# Redesigning a nanobody against a TonB C-terminal domain-containing protein

Our target was a TonB C-terminal domain-containing protein from an unclassified Sphingomonas.

The target sequence, possibly one domain of it: MICSMIAPALLAAACAELPPQPVTAGVRLHHWTRTGPLRLRADKVVEDSRCPMNARCIHAGRAIVRVTIRDGRKPRSLDLTLGEPARVGGWTVTLVAVSPEKMAGQQRPPAPYRFAFQVSR

The starting nanobody, numbered sequentially along its chain: QVQLVESGGGLVQAEGSLRLSCLVSGDISNIIYMGWYRQAPGKQREFVARIYRFGVTNYADSVRGRFTISKDNSKKTLYLQMGSLQPEDTAVYYCRLNSGGDYWGQGTQVTVSS

Predicted complex (target, then binder):
């Protein structure tokens, strides 16, 4: 967003900005969303062993979400692990966020799950 | 080992501003996100702000519009710019890094006087 104004009139100042990666956030279970050229639906949380926010853990754990992906023809089902890229039909699909945070202790209904996905080439 | 060191806390008057920093040292492969959390005396730790490796940010409703999370990858530093501070923002603020492991800093005290 910051532009550098150094050049004469024939050379435009270049504004360096990172290309946006298609990311769709706030995706709900069982709802279709579009991220870049793909349509995605989060079908099920297969595993949620993330370290609770109010606990100490030796390792981070993981979150695994089963998704259905459409690229205009037939749907494909696969499991995405939070933070791990997966290849689907020439695309890379990454689950980049799962909310709410985990909390240890008394079983309290959390807010509904929300997901964020990134699609890249 | 990954280590997180917060700085920039202190005493500030209401409506003031403060910028927290979190310096990350060690191996930071496979970062998923970094974030700020806070804990006031006698309360549970609560989420404040999070930034994912691809730049997506998320804020608690109580700070949206007043706080801005950012990172500088070249300096391995996470920032929290806090504006329009209120006494309710008084807490120990913690930096968190989530990657292959889950890491927390020691915390930095922020005190907002009325």
């Amino acid at each position: 967003m910051i532009c550098s104004m150094i050049a004469p009139a024939l050379l435009a100042a270049a504004c360096a900005e990172l290309p946006p990666q298609p990311v769709t956030a706030g995706v709900r279970l069982h709802h279709w969303t579009r991220t870049g050229p793909l349509r995605l639906r989060a079908d099920k949380v297969v595993e949620d062993s993330r370290c609770p926010m109010n606990a100490r853990c030796i390792h981070a754990g993981r979150a695994i979400v089963r998704v259905t992906i459409r690229d205009g023809r037939k749907p494909r089902s696969l499991d995405l692990t939070l933070g791990e890229p997966a290849r689907v039909g020439g695309w890379t699909v990454t689950l980049v966020a799962v909310s709410p945070e985990k909390m240890a202790g008394q079983q309290r209904p959390p807010a509904p799950y929300r997901f964020a996905f990134q699609v890249s080439r | 080992q990954v280590q997180l060191v917060e700085s920039g806390g202190g005493l500030v008057q209401a409506e003031g501003s403060l910028r927290l920093s979190c310096l990350v040292s060690g191996d930071i492969s496979n970062i998923i996100y970094m974030g700020w959390y806070r804990q006031a005396p006698g309360k549970q730790r609560e989420f404040v702000a999070r930034i994912y490796r691809f730049g997506v940010t998320n804020y608690a409703d109580s700070v949206r519009g007043r706080f801005t999370i950012s990172k500088d990858n070249s300096k391995k530093t996470l920032y929290l710019q806090m504006g329009s501070l209120q006494p309710e923002d008084t807490a120990v603020y913690y930096c968190r890094l989530n990657s292959g492991g889950d890491y927390w800093g020691q915390g930095t005290q922020v005190t907002v006087s009325s």

Every structure and binding effect here was computed, not measured.

## 1. F54W/N98Q

As for F54W/N98Q, the binder ended up with far better predicted binding, and this became our reference. The starting design had no reliable pose. Now W54, in CDR2, lay against the target's G83 and V96, while Q98, in CDR3, rested on the target's A60. The broad indole plausibly suited those small nonpolar residues, though we could not divide the credit between the mutations.

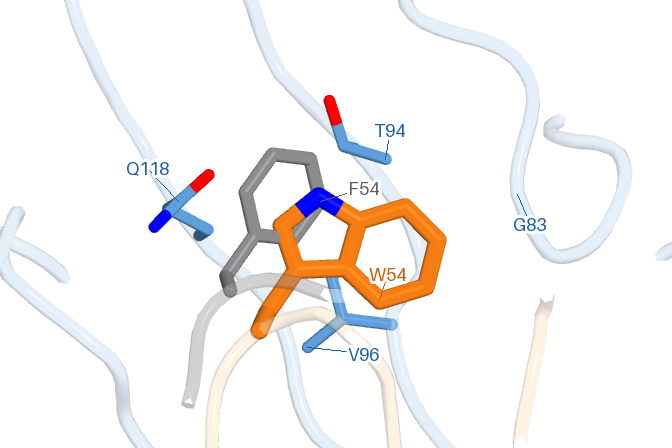
F54W beside target G83, T94, V96 and Q118, with the old side chain gray, the new one orange and the target's residues blue. Dashes in these pictures mark polar contacts in a single prediction; the text follows the consensus of the predictions, so the two can differ.

## 2. N58K/D102I

For the binder carrying N58K/D102I, predicted association was strongly disfavored relative to the reference, which we kept. N58, in CDR2, had only grazed the target's S99, while D102, in CDR3, had packed against the target's C51. Adding a positive charge and removing a negative one left no credible pose, and either change could have been responsible.

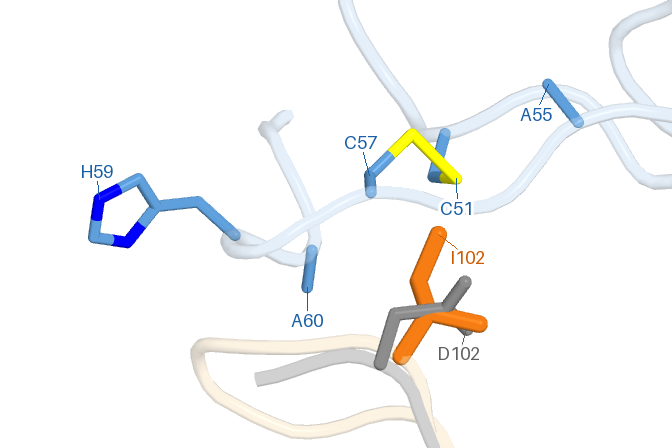
D102I laid onto the earlier design's pose, near target C51, C57, H59 and A60.

## 3. W54F/G100K

With W54F/G100K, predicted binding went down, and the reference stood. The smaller ring of F54 kept the target's V96 but traded G83 for Q118. In CDR3, K100 preserved glycine's backbone hydrogen bond to the target's A60. Elsewhere, the binder's V56 left the target's A97, and the binder's R96 lost its hydrogen bond to the target's P52 backbone, suggesting a loosening beyond the mutated sites.

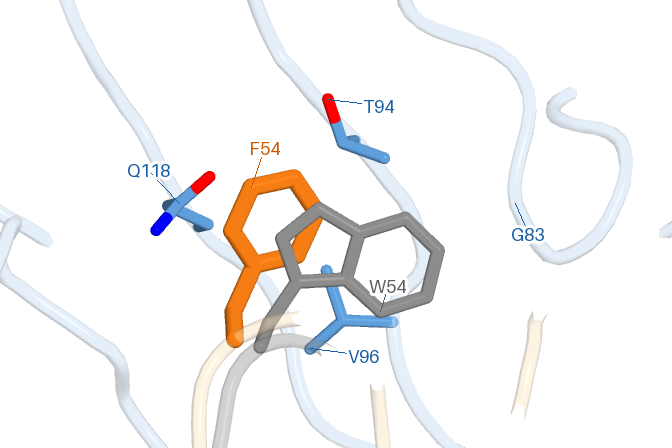
W54F beside target G83, T94, V96 and Q118.

## 4. W54Q/D102E

Upon W54Q/D102E, the complex was predicted to form far less readily, so we kept the reference. No dependable pose remained. Glutamine replaced the ring covering the target's G83 and V96 with a flexible polar chain, probably a poor match there. Glutamate kept the charge of the binder's D102 but lengthened a side chain that had fitted against the target's C51.

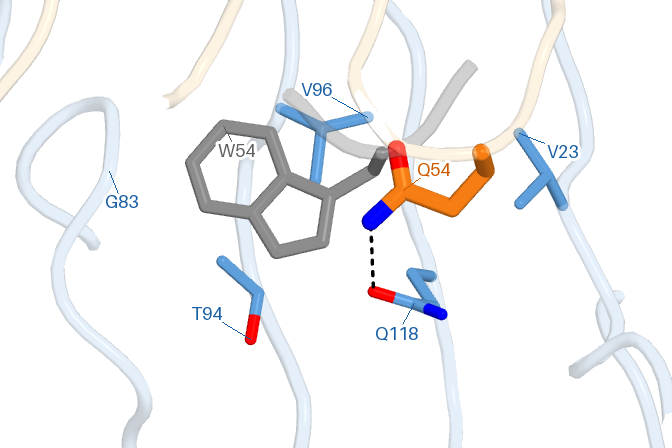
W54Q near target V23, G83, V96 and Q118.

## 5. G100R/G101Y

Applied to the reference, G100R/G101Y favored binding in the prediction, and we carried both CDR3 mutations forward. R100 retained the backbone hydrogen bond to the target's A60. Where G101 had merely brushed the target's loop, Y101 packed against its I58 and H59, and the binder's D102 gained a backbone hydrogen bond to that same I58. The ring probably supplied missing surface, and replacing the glycines may also have steadied CDR3.

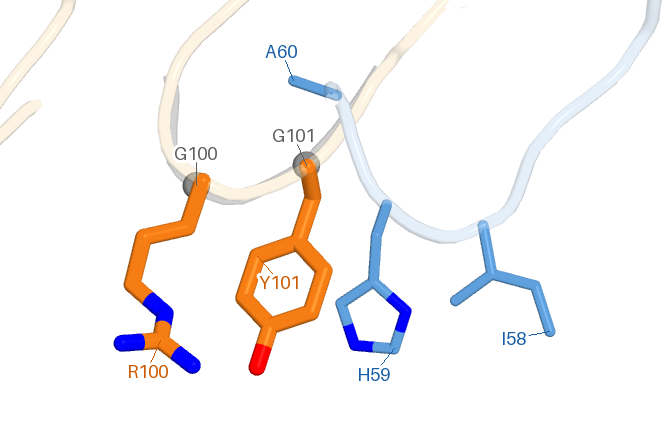
G100R/G101Y beside target I58, H59 and A60.

## 6. R50Q/R96Q

As for R50Q/R96Q, the binder ended up far worse in predicted binding, and neither mutation was kept. The binder's R50, in CDR2, and R96, at the base of CDR3, had both formed salt bridges with the target's E101. R96 had also hydrogen-bonded to the backbone of the target's C51 and P52. Glutamine is shorter and neutral, so losing this charge pairing probably explained why no convincing pose emerged.

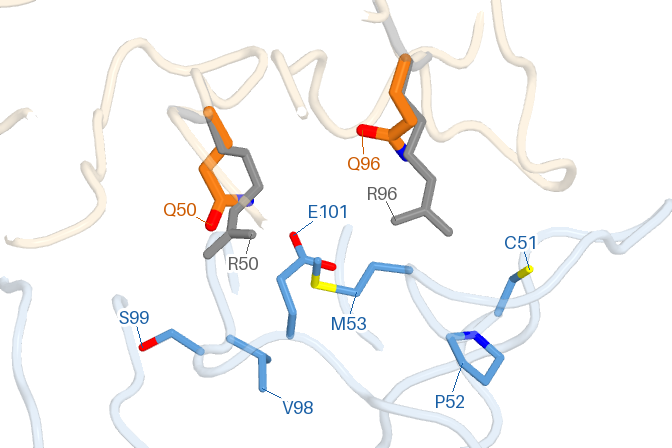
R50Q/R96Q laid onto the earlier design's pose, near target C51, P52, V98 and E101.

## 7. V56L/R100Y

For the binder carrying V56L/R100Y, computed association fell far below that of the reference, which stayed in place. V56, in CDR2, had packed against A97 on a target strand, and leucine may have been too long there. R100 had bonded to the target's A60 through its backbone, which tyrosine could in principle also do. With no trustworthy pose, the cause remained open.

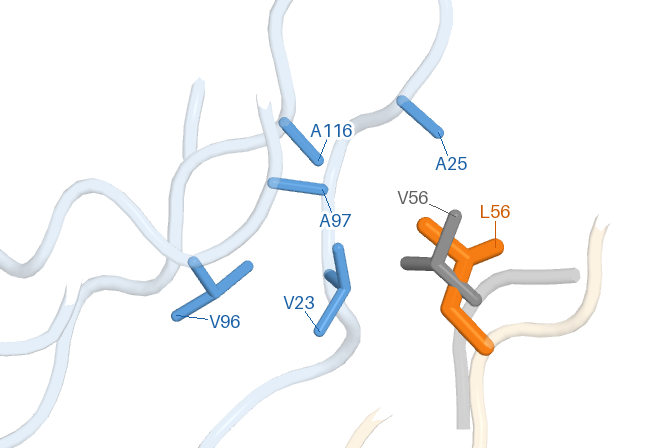
V56L near target V23, V96, A97 and A116.

## 8. W54F/Y101G

With W54F/Y101G, predicted binding dropped sharply, and we discarded the pair. F54 again exchanged the target's G83 for Q118. G101 only skimmed the target's I58 and A60, and the binder's D102 lost its backbone bond to I58, undoing the contacts gained in round 5. A new hydrogen bond from the binder's R53 to the target's G83 backbone evidently did not compensate.

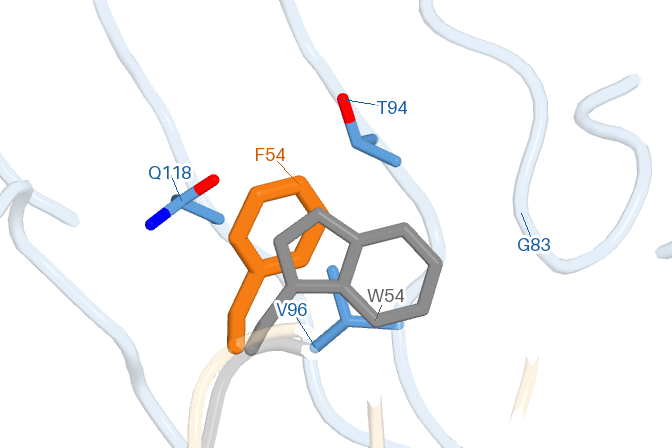
W54F beside target G83, T94, V96 and Q118.

## 9. Y33R/D102P

Upon Y33R/D102P, the modelled complex formed much less readily, leaving the reference unchanged. Y33, in CDR1, had only lightly touched the target's E101, and an arginine near that acid might have seemed attractive. But no reliable pose survived. D102 had packed on the target's C51 and shared a backbone hydrogen bond with its I58. Proline lacks an amide hydrogen and constrains the chain, so it may have disrupted that pairing.

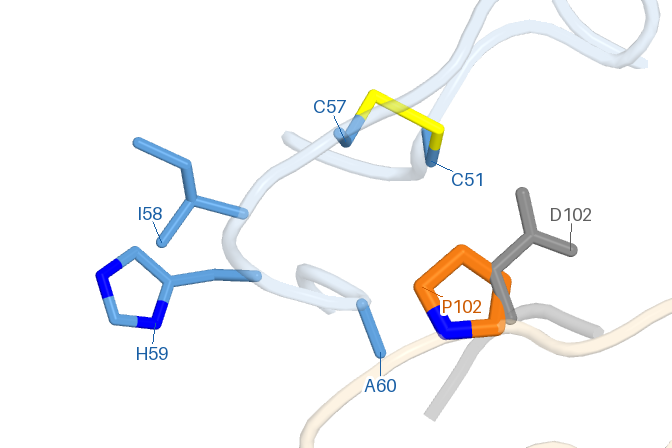
D102P near target C51, C57, I58, H59 and A60.

## 10. Y52W/W54M

Applied to the reference, Y52W/W54M strongly disfavored predicted binding and was dropped. In CDR2, Y52 had packed on the target's A97 and hydrogen-bonded to its V98 backbone. W52 spread across the target's L82, V96 and A97 but lost that bond, while M54 left G83 and V96 for Q118. The binder's V56 moved from the target's A97 to V23, and the binder's F47 and R50 stopped packing on the target's E101. Extra bulk at 52 may have displaced its neighbors.

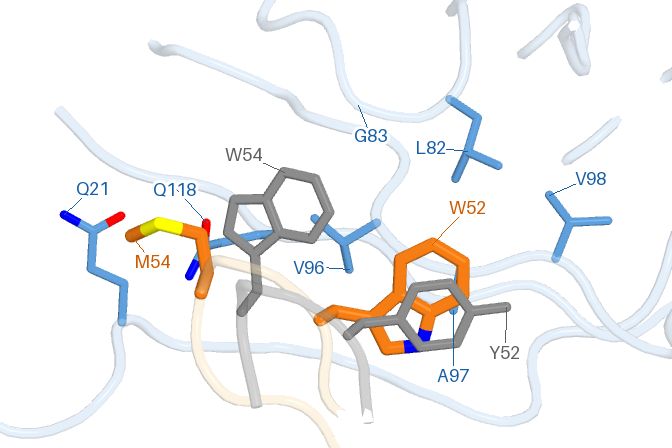
Y52W/W54M near target L82, G83, V96, A97, V98 and Q118.

## 11. N58E/Q98S

As for N58E/Q98S, the binder ended up binding better in the prediction, giving us a new reference. E58 only grazed the target's A97 and S99, much as asparagine had grazed S99. S98 largely withdrew from the target's A60, and the binder's D102 now packed there. Serine may have made room for it, but these modest changes did not clearly explain the gain.

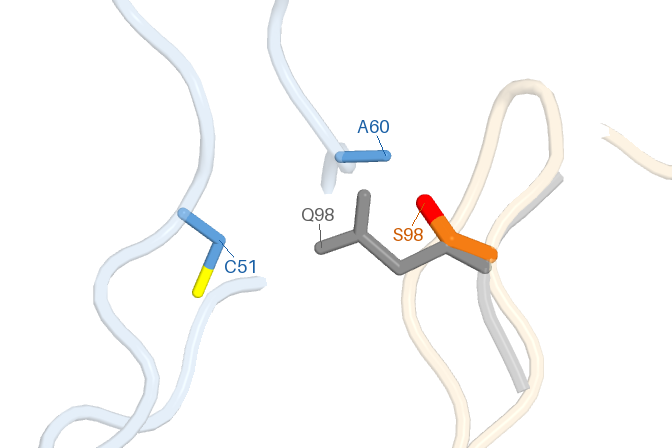
Q98S near target C51 and A60.

## 12. I32L/R50F

For the binder carrying I32L/R50F, predicted association was heavily disfavored, and the reference held. In CDR1, L32 packed on the target's L82 just as isoleucine had. F50 still lay against the target's E101 but could not form a salt bridge. The framework's Y37 lost its hydrogen bond and packing with E101, and F47 lost its packing there too. As in round 6, the loss of arginine was the likelier cause.

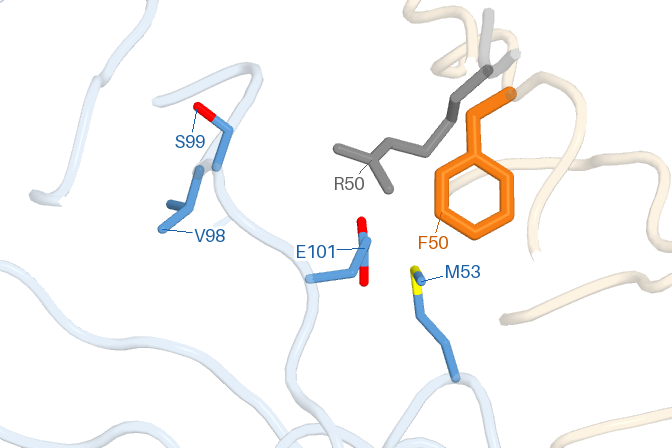
R50F beside target M53, V98, S99 and E101.

## 13. R53L/R100I

With R53L/R100I, predicted binding fell steeply, so the reference remained. R53, in CDR2, had made only glancing contact with the target's G83, and R100 had made its backbone bond to the target's A60. Swapping both charged side chains for greasy ones left no credible pose. The old contacts did not explain so large a loss.

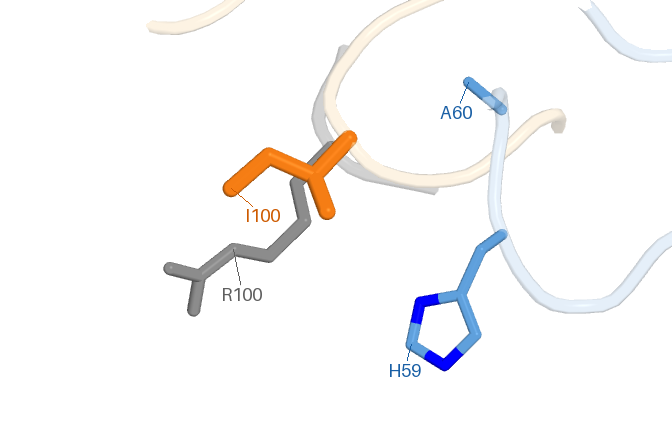
R100I laid onto the earlier design's pose, near target H59 and A60.

## 14. W54L/Y101G

Upon W54L/Y101G, the complex was predicted to form less readily, and we kept neither mutation. W54 had covered the target's G83, T94 and V96, whereas L54 met V96 and Q118, and the binder's V56 slipped off the target's A97. G101 again gave up tyrosine's packing on the target's I58 and H59. Removing the large rings probably left both patches less well covered.

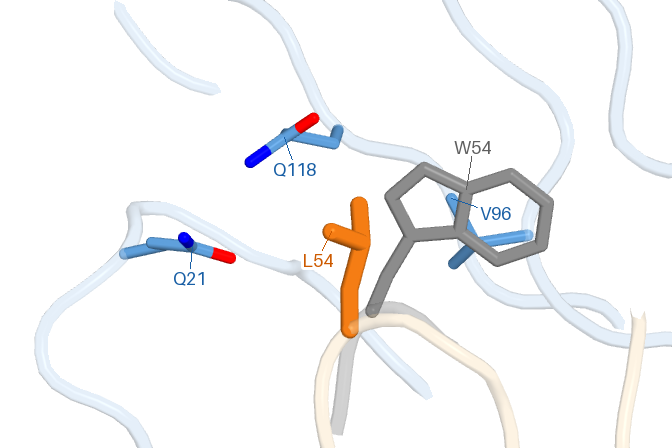
W54L near target Q21, V96 and Q118, with the old binder laid onto the new pose.

## 15. I32Y/R100T

Applied to the reference, I32Y/R100T greatly weakened predicted binding and was set aside. The pose shifted. Y32 left the target's L82 for G83, T94 and V96, hydrogen-bonding to the G83 backbone, while T100 lost steady contact with the target. The binder's Y33, Q44 and Y52 gained packing, but its F47 and R50 no longer packed on the target's E101, and F47 also left the target's M53. The new contacts apparently could not replace the old.

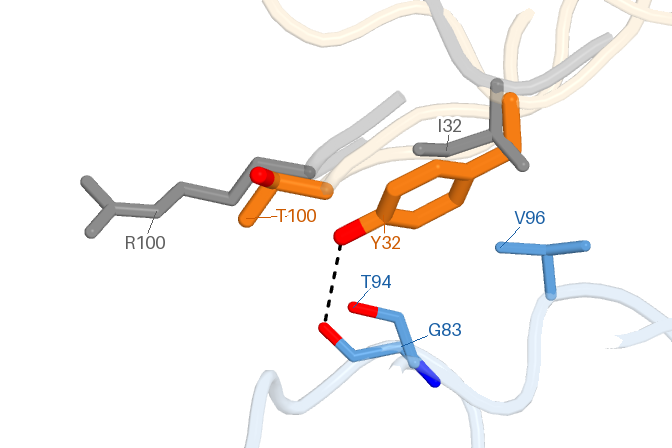
I32Y/R100T with target G83, T94 and V96, the old binder laid onto the new pose.

## 16. W54F/E58N

As for W54F/E58N, the binder ended up with much poorer predicted binding, and the reference stayed. F54 gave up the target's G83 and T94, settling on V96 and Q118. N58 just brushed the target's S99, hardly less contact than glutamate had made. The smaller ring or the lost charge might have mattered, but the contacts did not account for the size of the drop.

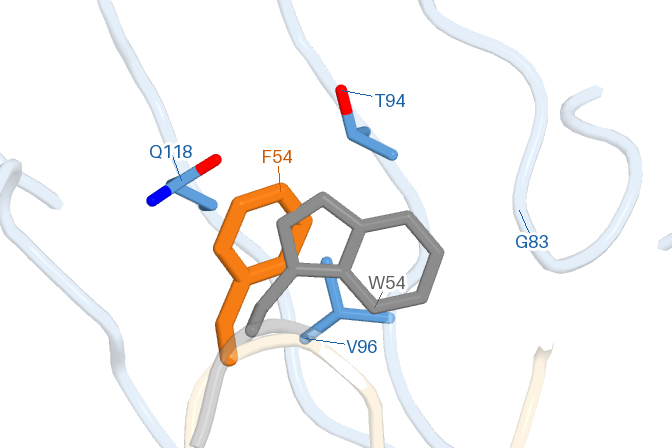
W54F beside target G83, T94, V96 and Q118.

## 17. Y52A/W54F

For the binder carrying Y52A/W54F, predicted association was favored over the reference, and both mutations were kept. A52 only grazed the target's V96, surrendering tyrosine's packing and its hydrogen bond to the target's V98 backbone. The binder's Y33 took over that bond and packed on the target's L82 and A97. F54 now reached the target's Q21 and V23 as well as V96 and Q118. The binder's R50 lost packing on the target's E101 but kept the salt bridge, and the binder's V56 left the target's A97.

W54F had appeared only in losing pairs while Y52 was present. Removing that tyrosine plausibly made room for Y33 and let F54 settle differently.

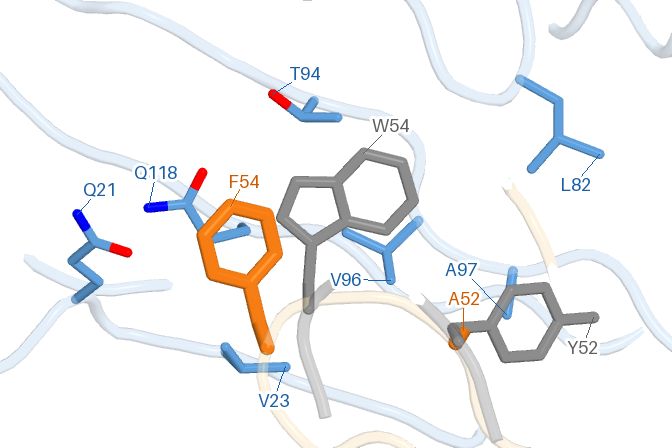
Y52A/W54F near target Q21, V23, L82, V96, A97 and Q118.

## What the predictions favored

The best design came from round 17 and carried Y52A/N58E/N98S/G100R/G101Y relative to the start. It had a confidently modelled interface and far better predicted binding.

Its sequence was: QVQLVESGGGLVQAEGSLRLSCLVSGDISNIIYMGWYRQAPGKQREFVARIARFGVTEYADSVRGRFTISKDNSKKTLYLQMGSLQPEDTAVYYCRLSSRYDYWGQGTQVTVSS

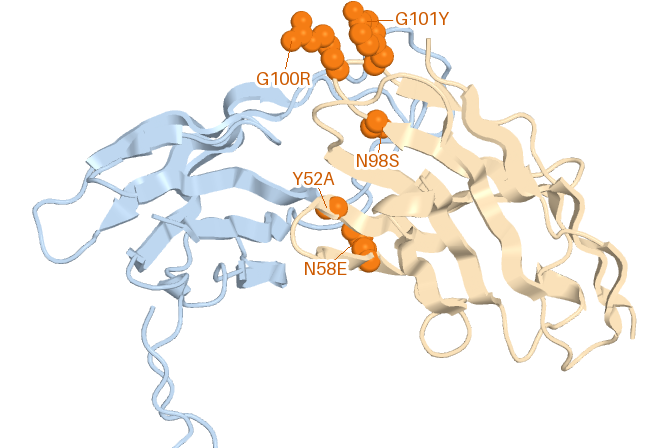
The whole final complex, with the target pale blue, the binder pale orange and side chains that differ from the start as orange spheres.

Around the target's E101, the predictions favored arginines at binder positions 50 and 96, even though the binder's R50 sat near the target's own R50. The framework aromatics Y37, F47 and W104 covered the target's M53, and Y37 also hydrogen-bonded to E101.

Along the target's I58 to A60, they favored backbone pairing through the binder's R100 and D102, with an aromatic ring at 101. Binder S98 and E58 were favored as a pair, for less clear reasons.

On the target's strands and nearby L82, they favored nonpolar packing from the binder's I32, Y33, F54 and V56, with Y33 bonding to the target's V98 backbone. The preferred ring at binder position 54 seemed to depend on its neighbor: tryptophan with Y52, phenylalanine with A52.

Since mutations always came in pairs, the warnings were inferences too. The predictions argued against neutralizing the binder's R50 and R96, replacing its D102, returning to glycine at 101, putting tyrosine, isoleucine or threonine at 100, using a nonaromatic residue at 54, or adding bulk at 32, 52 or 56.